# A minibinder against a Pseudomonas DUF4142 protein

The surface this binder covered was a broad stretch of helices and loops on the DUF4142 domain-containing protein of Pseudomonas aeruginosa. Leucines and phenylalanines lay along it, bordered by glutamines and charged side chains. The 64-residue binder met it with an N-terminal loop and two helices.

Target sequence: MEAAEQAMRRSENKAVQLYAKRVLTEQQEFDHQLRALAGEKALALPSPRQTERQAAAPGGFDERGFLDAQIRQQDRLVARFEGIARDSADPDLRRFADEWLARFYHHRELADQLRSGRAD

Starting binder: MSKKKPFSKKDKKMLLSILEVMIDVYAEDYEKFRKYGGGDEAEKIASIIKFLRELMRELLEELE

Computed backbone of the complex, before any changes:
Amino acid sequence: MEAAEQAMRRSENKAVQLYAKRVLTEQQEFDHQLRALAGEKALALPSPRQTERQAAAPGGFDERGFLDAQIRQQDRLVARFEGIARDSADPDLRRFADEWLARFYHHRELADQLRSGRAD
Amino acid sequence: MSKKKPFSKKDKKMLLSILEVMIDVYAEDYEKFRKYGGGDEAEKIASIIKFLRELMRELLEELE
Repeated sequence: MEAAEQAMRRSENKAVQLYAKRVLTEQQEFDHQLRALAGEKALALPSPRQTERQAAAPGGFDERGFLDAQIRQQDRLVARFEGIARDSADPDLRRFADEWLARFYHHRELADQLRSGRAD
Repeated sequence: MSKKKPFSKKDKKMLLSILEVMIDVYAEDYEKFRKYGGGDEAEKIASIIKFLRELMRELLEELE
């Protein structure tokens, strides 16, 4: 009984950990694609600068809080990018918005599924 | 490689709008990863936020 429960908890934690890693990867991809789009449009790109580092806080990962926040965040992003996809006259900006809308919908669906599985 | 047509004034304002939301979202992610995850991940997010803020500054200057 207890070993099966521990295995289930480890599995759920692993799925949330993979989702969080995907979120980080998508943020880096967004940065990469945005830089490329800005360069193609002749915007002056800022030079990289060092950021001040803060020490990591100790503590466990709040999986439910993270998933709740992701759902709220994806809803905000969808609303803004839908406006771009609808109203922009620039086909490159519309294509950029459409691609990221699909990713935001997918991230939201995954977060909701993970949260729902834990609600049982 | 030849560059594509620059963004119109309207499209620059639209880009500013999504940059603002992206910064808010990434700042919340930064706090979650810093508090509950790892400093290395949070540092990567902070670097992206800095770029987004600087890009917003450049766009505002071009909209003068």

All structures and binding effects here were predicted by computer, not measured in a laboratory. Each trial mutated the best design so far, called the reference, which at first was the starting binder.

## The helices and the N-terminal loop

Trial 1 was D11Y+M22F. Binder Asp11 hydrogen-bonded to target Ser88 and the backbone of Asp90 and touched Leu93, while binder Met22 rested against target Phe30, Leu77 and Phe81. Computed binding went down sharply, and the variant could not be placed reliably on the target. Either bulky ring may have crowded a close-fitting site, but the pair could not be separated.

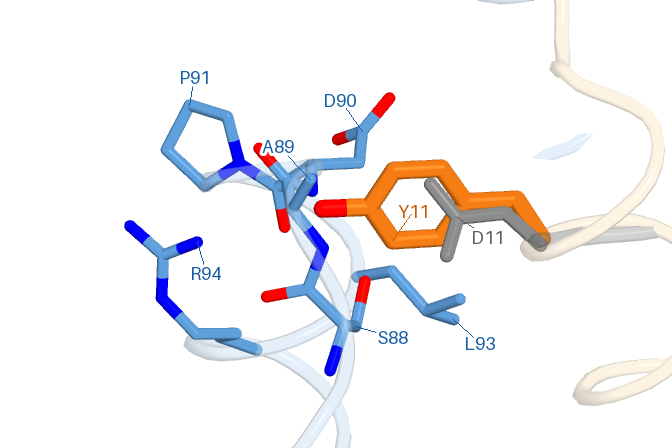
D11Y overlaid on the earlier design's pose near target Ser88, Asp90 and Leu93, with the old side chain gray, the new one orange and target residues blue. Here and below, any dashes link polar atoms that lie close in one sampled model; a bond that most other predictions lack is treated as absent in the text.

Trial 2, S47D, replaced a serine on the binder's second helix that only grazed target Thr51. Computed binding stayed about level, and the reference stood. The aspartate hydrogen-bonded to Thr51 and touched target Gln50. Such exposed bonds probably did little more than replace bonds to water.

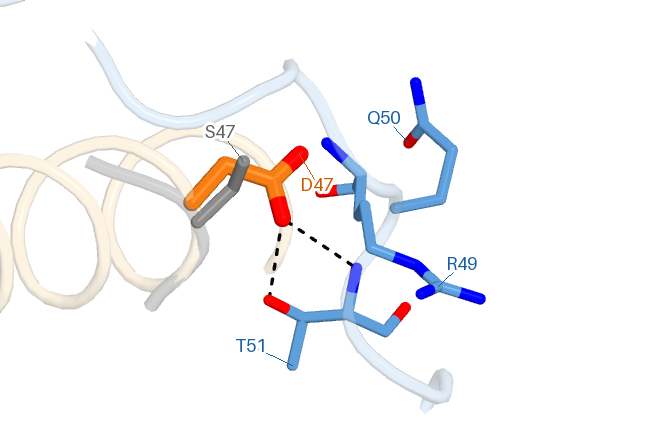
S47D beside target Arg49, Gln50 and Thr51.

In trial 3, K4P+R34Q, binder Lys4 had a salt bridge to target Asp92 and a backbone hydrogen bond to Glu40. Binder Arg34 bonded backbone to backbone with target Ala57. The variant scored below the reference in predicted binding. Pro4 leaned on target Glu40 and Lys41, while Gln34 held no lasting contact. Proline has neither a charge nor a backbone NH, which could explain the decline, though the glutamine may have contributed.

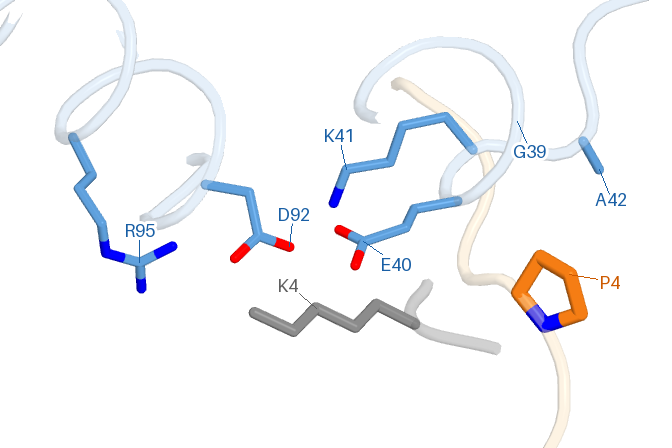
K4P near target Glu40, Lys41, Asp92 and Arg95.

Trial 4 made the single mutation F51L on the second helix, where the binder's ring lay among target Leu34, Arg35, Leu45 and Pro46. Computed binding went down. Leucine kept Arg35 and Leu45 but no longer reached the others, suggesting that phenylalanine's size and flat shape fitted this patch better.

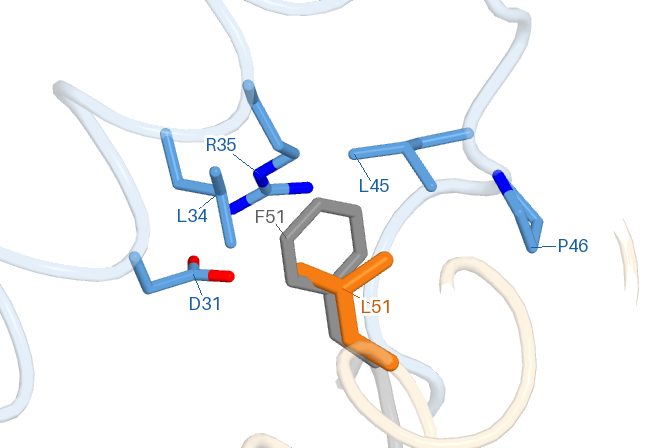
F51L among target Leu34, Arg35, Leu45 and Pro46.

Trial 5 combined M22L+D24E on the first helix. Binder Met22 touched target Phe30, Leu77 and Phe81, and binder Asp24 formed a salt bridge with target Arg76. Predicted binding was essentially unchanged, so neither mutation was kept. Leu22 retained Phe30 and Leu77, and Glu24 preserved the bridge. Both substitutions conserved the original chemistry, apparently well enough to absorb the loss of the Phe81 contact.

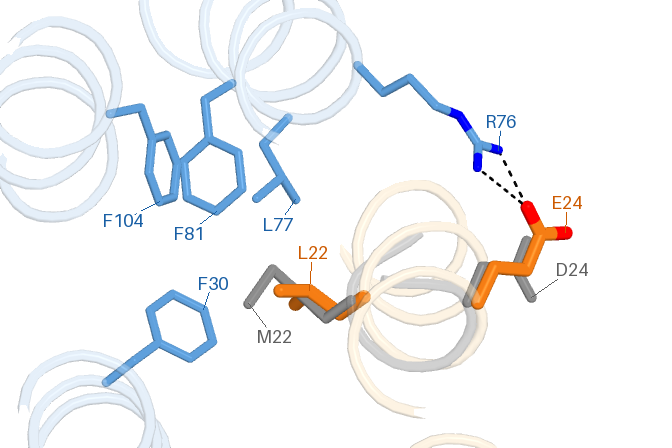
M22L and D24E facing target Phe30, Arg76, Leu77 and Phe81.

## The rim of the interface

Trial 6, D40E, lengthened an acidic binder side chain that had no regular partner on the target. The variant scored level with the reference in computed binding and was set aside. Glutamate found no partner either, so the interface presumably had little to respond to.

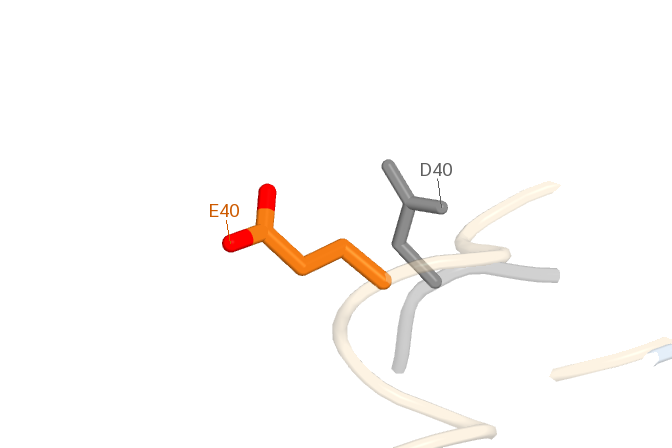
D40E, with no target residue near enough to be drawn.

Trial 7 was E41K+E43Q, at binder glutamates that touched target Leu24 and Arg53, respectively. Computed binding hardly moved, and the reference remained. Lys41 still lay against Leu24, while Gln43 shifted to target Thr51 and Gln54. The contact at position 41 probably used the side chain's carbon stem, which either charge could supply.

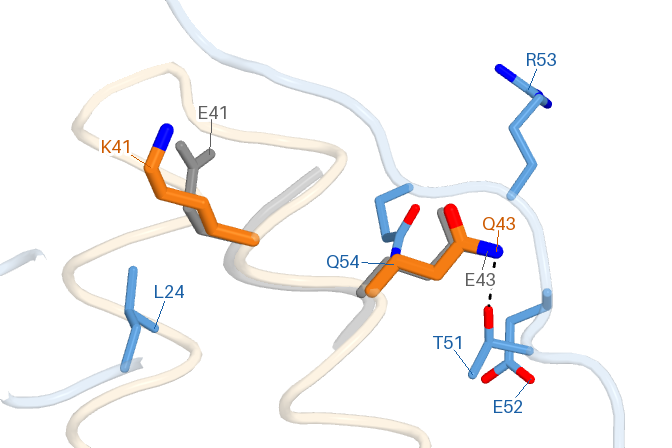
E41K and E43Q with target Leu24, Thr51, Arg53 and Gln54.

In trial 8, D24N+K32L altered the binder aspartate paired with target Arg76 and the binder lysine lying on target Phe66. This design scored below the reference in modelled binding. Leu32 still covered Phe66, but neutral Asn24 only brushed Arg76. Since glutamate had been tolerated at position 24, the missing charge was a plausible cause, although the leucine could not be cleared.

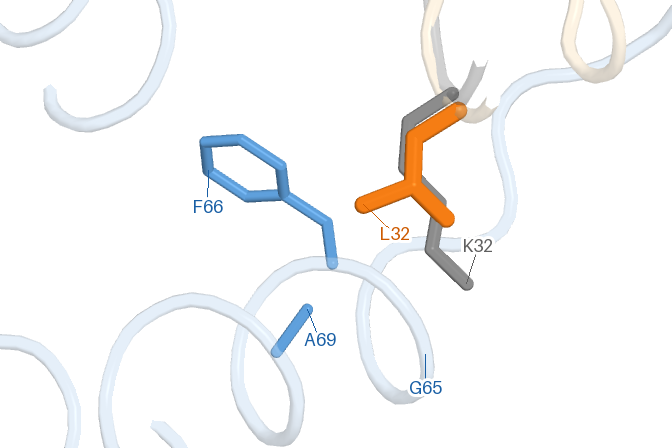
K32L beside target Gly65, Phe66 and Ala69.

## The loop and the first helix's far end

Trial 9 introduced F7K alone. Binder Phe7, in the N-terminal loop, nestled among target Leu37, Lys41, Leu43, Asp90 and Leu93. Computed binding went down steeply, and no trustworthy pose emerged. The ring had probably anchored the loop among these leucines, where a charged lysine would be costly to bury.

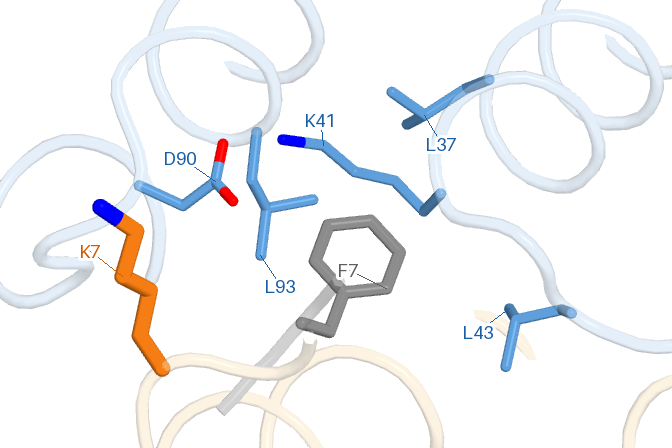
F7K overlaid on the earlier design's pose among target Leu37, Lys41, Leu43, Asp90 and Leu93.

Trial 10 paired K3P+Y36H. Binder Lys3 hydrogen-bonded to the backbone of target Gly39 and touched Ala42, and binder Tyr36 lay along target Gly60, Phe61 and Asp62. Predicted binding held about steady, leaving the reference in place. Pro3 lost contact with the target, while His36 touched Phe61 and bonded to its backbone. Both peripheral sites seemed forgiving, unless a gain had masked a loss.

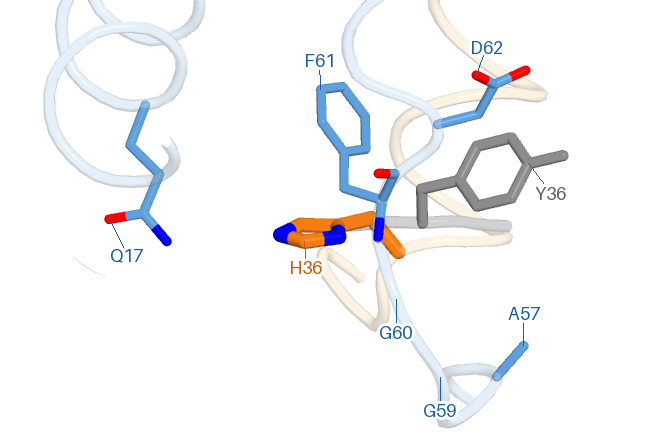
Y36H near target Gly60, Phe61 and Asp62.

## The target's middle loop and neighboring helices

Trial 11 was K5N+F51W. Binder Lys5 bonded through its backbone to target Lys41, and binder Phe51 sat among target Leu34, Arg35, Leu45 and Pro46. The pair scored below the reference in computed binding. Asn5 kept the backbone bond. Trp51 reached target Pro48 and bonded to the backbone of Pro46, but lost Leu45, and binder Lys4 lost its links to target Glu40 and Asp92. Together with F51L, this hinted at a site sized for phenylalanine, although K5N may have disturbed the loop.

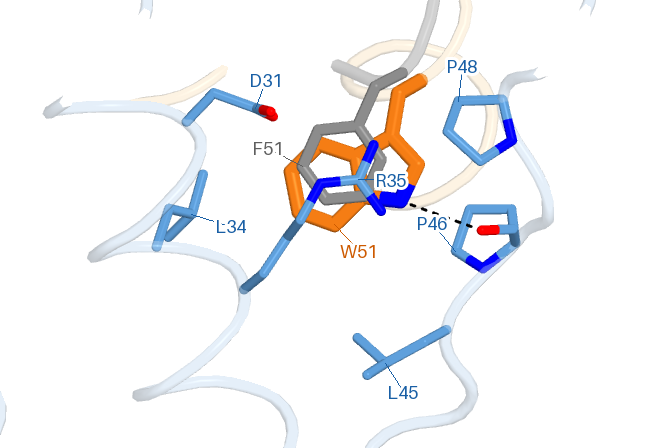
F51W with target Leu34, Arg35, Pro46 and Pro48.

Trial 12, F33L, shrank a binder ring that touched target Ala20, Leu24 and Phe66. There was no clear change in computed binding, and the mutation was not retained. Leucine kept only Leu24, while neighboring binder Lys32 picked up target Ala69. Unlike at position 51, a smaller hydrophobic side chain seemed sufficient here.

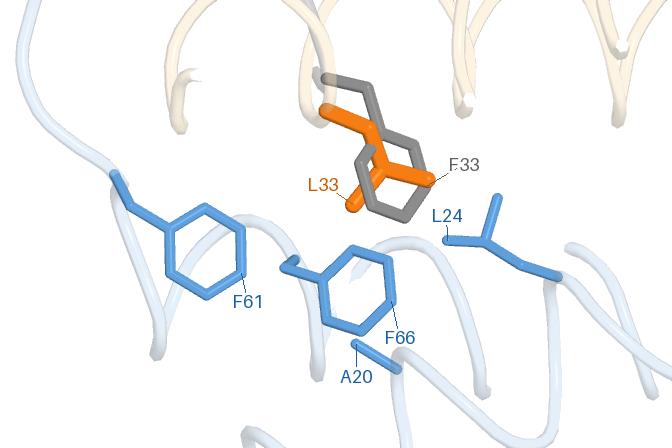
F33L near target Ala20, Leu24 and Phe66.

Trial 13, R34Y+E54Y, replaced binder Arg34, with its backbone bond to target Ala57, and binder Glu54, which touched target Pro46. The variant tied roughly with the reference in predicted binding and went no further. Tyr34 merely skimmed target Gln54 and Ala56, while Tyr54 spread over Ala44, Leu45 and Pro46. The Ala57 bond therefore looked dispensable, making K4P the likelier cause in trial 3.

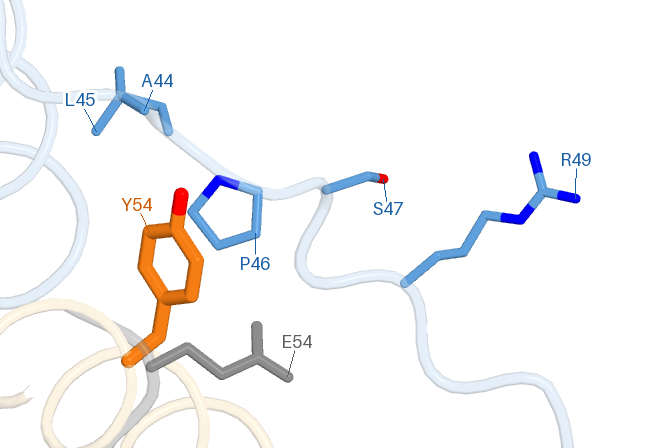
E54Y along target Ala44, Leu45 and Pro46.

## The first helix's inner face and its flanks

Trial 14 brought together L19Q+K32I. Binder Leu19 made only glancing contact with target Leu34, and binder Lys32 rested on target Phe66. Computed binding went down by a large margin. Gln19 still grazed Leu34, and Ile32 touched target Phe61 as well as Phe66, so these contacts did little to explain the drop. Glutamine may have unsettled the binder's hydrophobic packing, as its Met22 and Phe51 also lost contacts. Yet both variants with a hydrophobic residue at position 32 had declined, so that site remained suspect too.

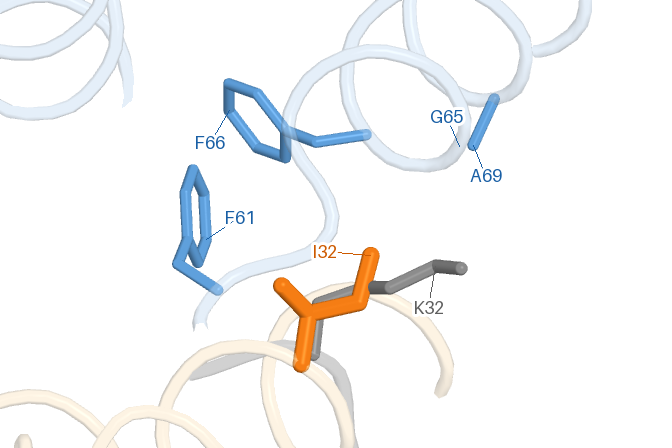
K32I beside target Phe61, Phe66 and Ala69.

Trial 15 tested L15F, at a binder leucine that only just reached target Leu34 and Leu43. Computed binding went up, and this design became the reference. Phe15 packed against target Leu34, Leu37 and Leu43, and binder Leu19 also settled onto Leu34. The larger ring probably filled hydrophobic space that leucine had left open, next to the site holding binder Phe7.

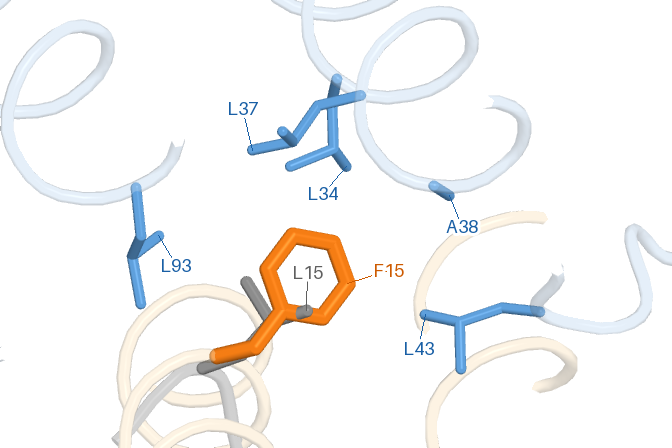
L15F among target Leu34, Leu37 and Leu43.

## The second helix along the middle loop

Trial 16 added E43S+E58N. In the new reference, binder Glu43 formed a salt bridge with target Arg53, and binder Glu58 lay just within reach of target Ala44. The variant scored above the reference in computed binding and replaced it, carrying Phe15 along. Ser43 hydrogen-bonded to the backbone of target Gln54, and Asn58 packed against Ala44 and bonded to its backbone. Short, neutral side chains may have let the helix sit more snugly against the loop, which would also fit the lack of gain with the longer Gln43. Neither mutation was tested alone, so the credit belonged to the pair.

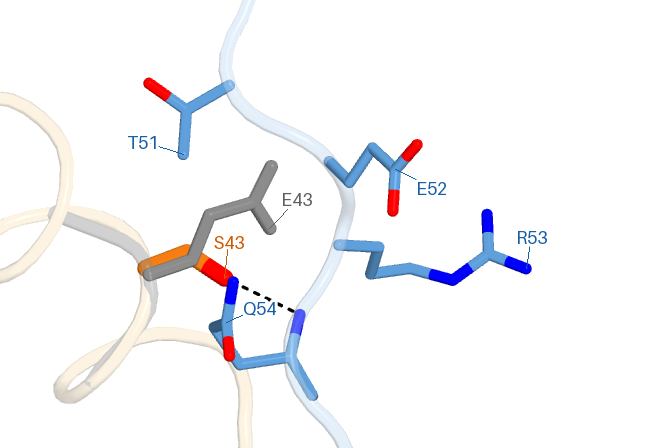
E43S near target Thr51, Arg53 and Gln54.

## The center of the first helix

In trial 17, M22V+V25N, binder Met22 spanned target Phe30, Leu77 and Phe81, and binder Val25 touched target Gln73 and Leu77. Computed binding went down, so the reference stayed. Val22 reached only Phe30. Asn25 hydrogen-bonded to target Gln73 and Arg76 but left Leu77, and binder Asp24 lost its salt bridge. The new polar bonds apparently could not make up for these losses, though each mutation's share was unknown.

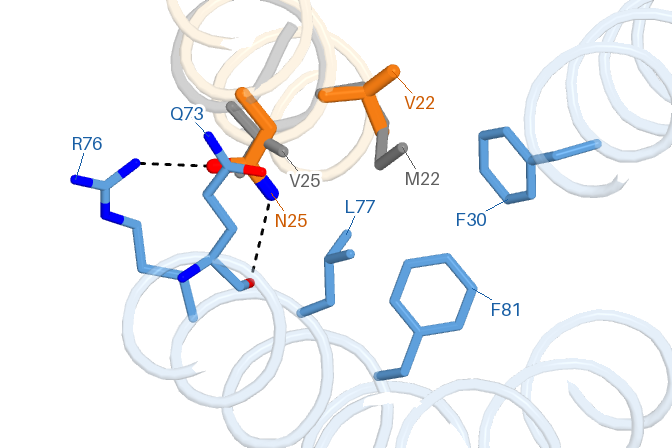
M22V and V25N facing target Phe30, Gln73, Arg76, Leu77 and Phe81.

Trial 18, I18V+V25I, changed binder Ile18, which packed against target Phe81 and Ile84, and binder Val25, beside target Gln73 and Leu77. The variant scored far below the reference in predicted binding. Val18 lost Ile84, Ile25 kept its partners, and binder Val21 and Met22 lost Leu77 and Phe81, respectively. Removing a carbon at one site and adding one at another may have unseated a closely fitted helix.

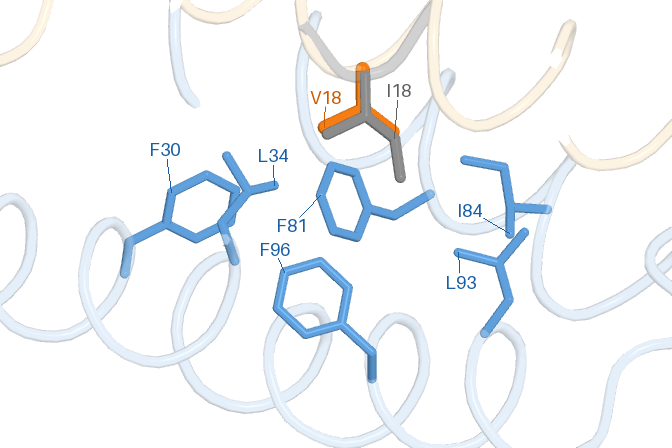
I18V among target Phe30, Phe81, Ile84 and Leu93.

## The whole interface

The best design overall came from trial 16 and carried L15F+E43S+E58N. It scored above the starting binder in computed binding, with a confidently modelled interface.

Final binder: MSKKKPFSKKDKKMFLSILEVMIDVYAEDYEKFRKYGGGDEASKIASIIKFLRELMRNLLEELE

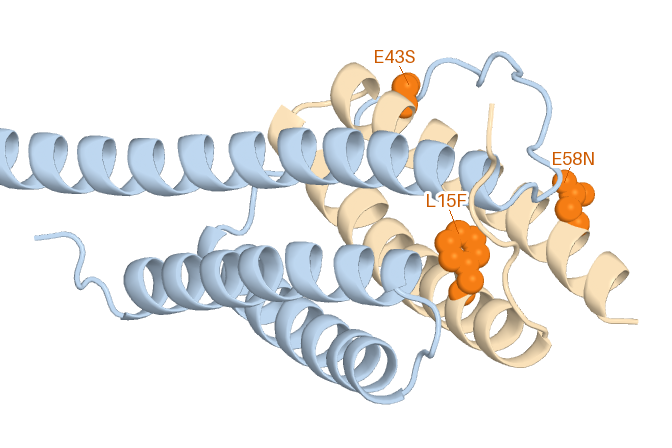
The final complex, with the target pale blue, the binder pale orange and the side chains changed from the start as orange spheres.

The predictions favored a binder with well-fitted hydrophobic side chains. The clearest evidence, from single mutations, was for phenylalanine at binder positions 7 and 15, against the target's Leu37 and Leu43 patch, and at 51, beside target Leu45 and Pro46. Paired mutations supported keeping binder Ile18, Val25 and methionine or leucine at 22, facing the target surface formed by Phe30, Leu77, Phe81 and Ile84.

Around this core, the predictions favored binder Ser43 and Asn58 together, bonding to the target's loop backbone. More tentatively, they favored an acid at binder position 24 for target Arg76, Lys4 for target Asp92, Asp11 for target Ser88, and retaining binder Leu19 and Lys32. They argued against a charge at position 7, a smaller side chain at 51, and resizing the center of the first helix. Extra contacts at binder rim positions 47 and 54 brought no evident predicted gain.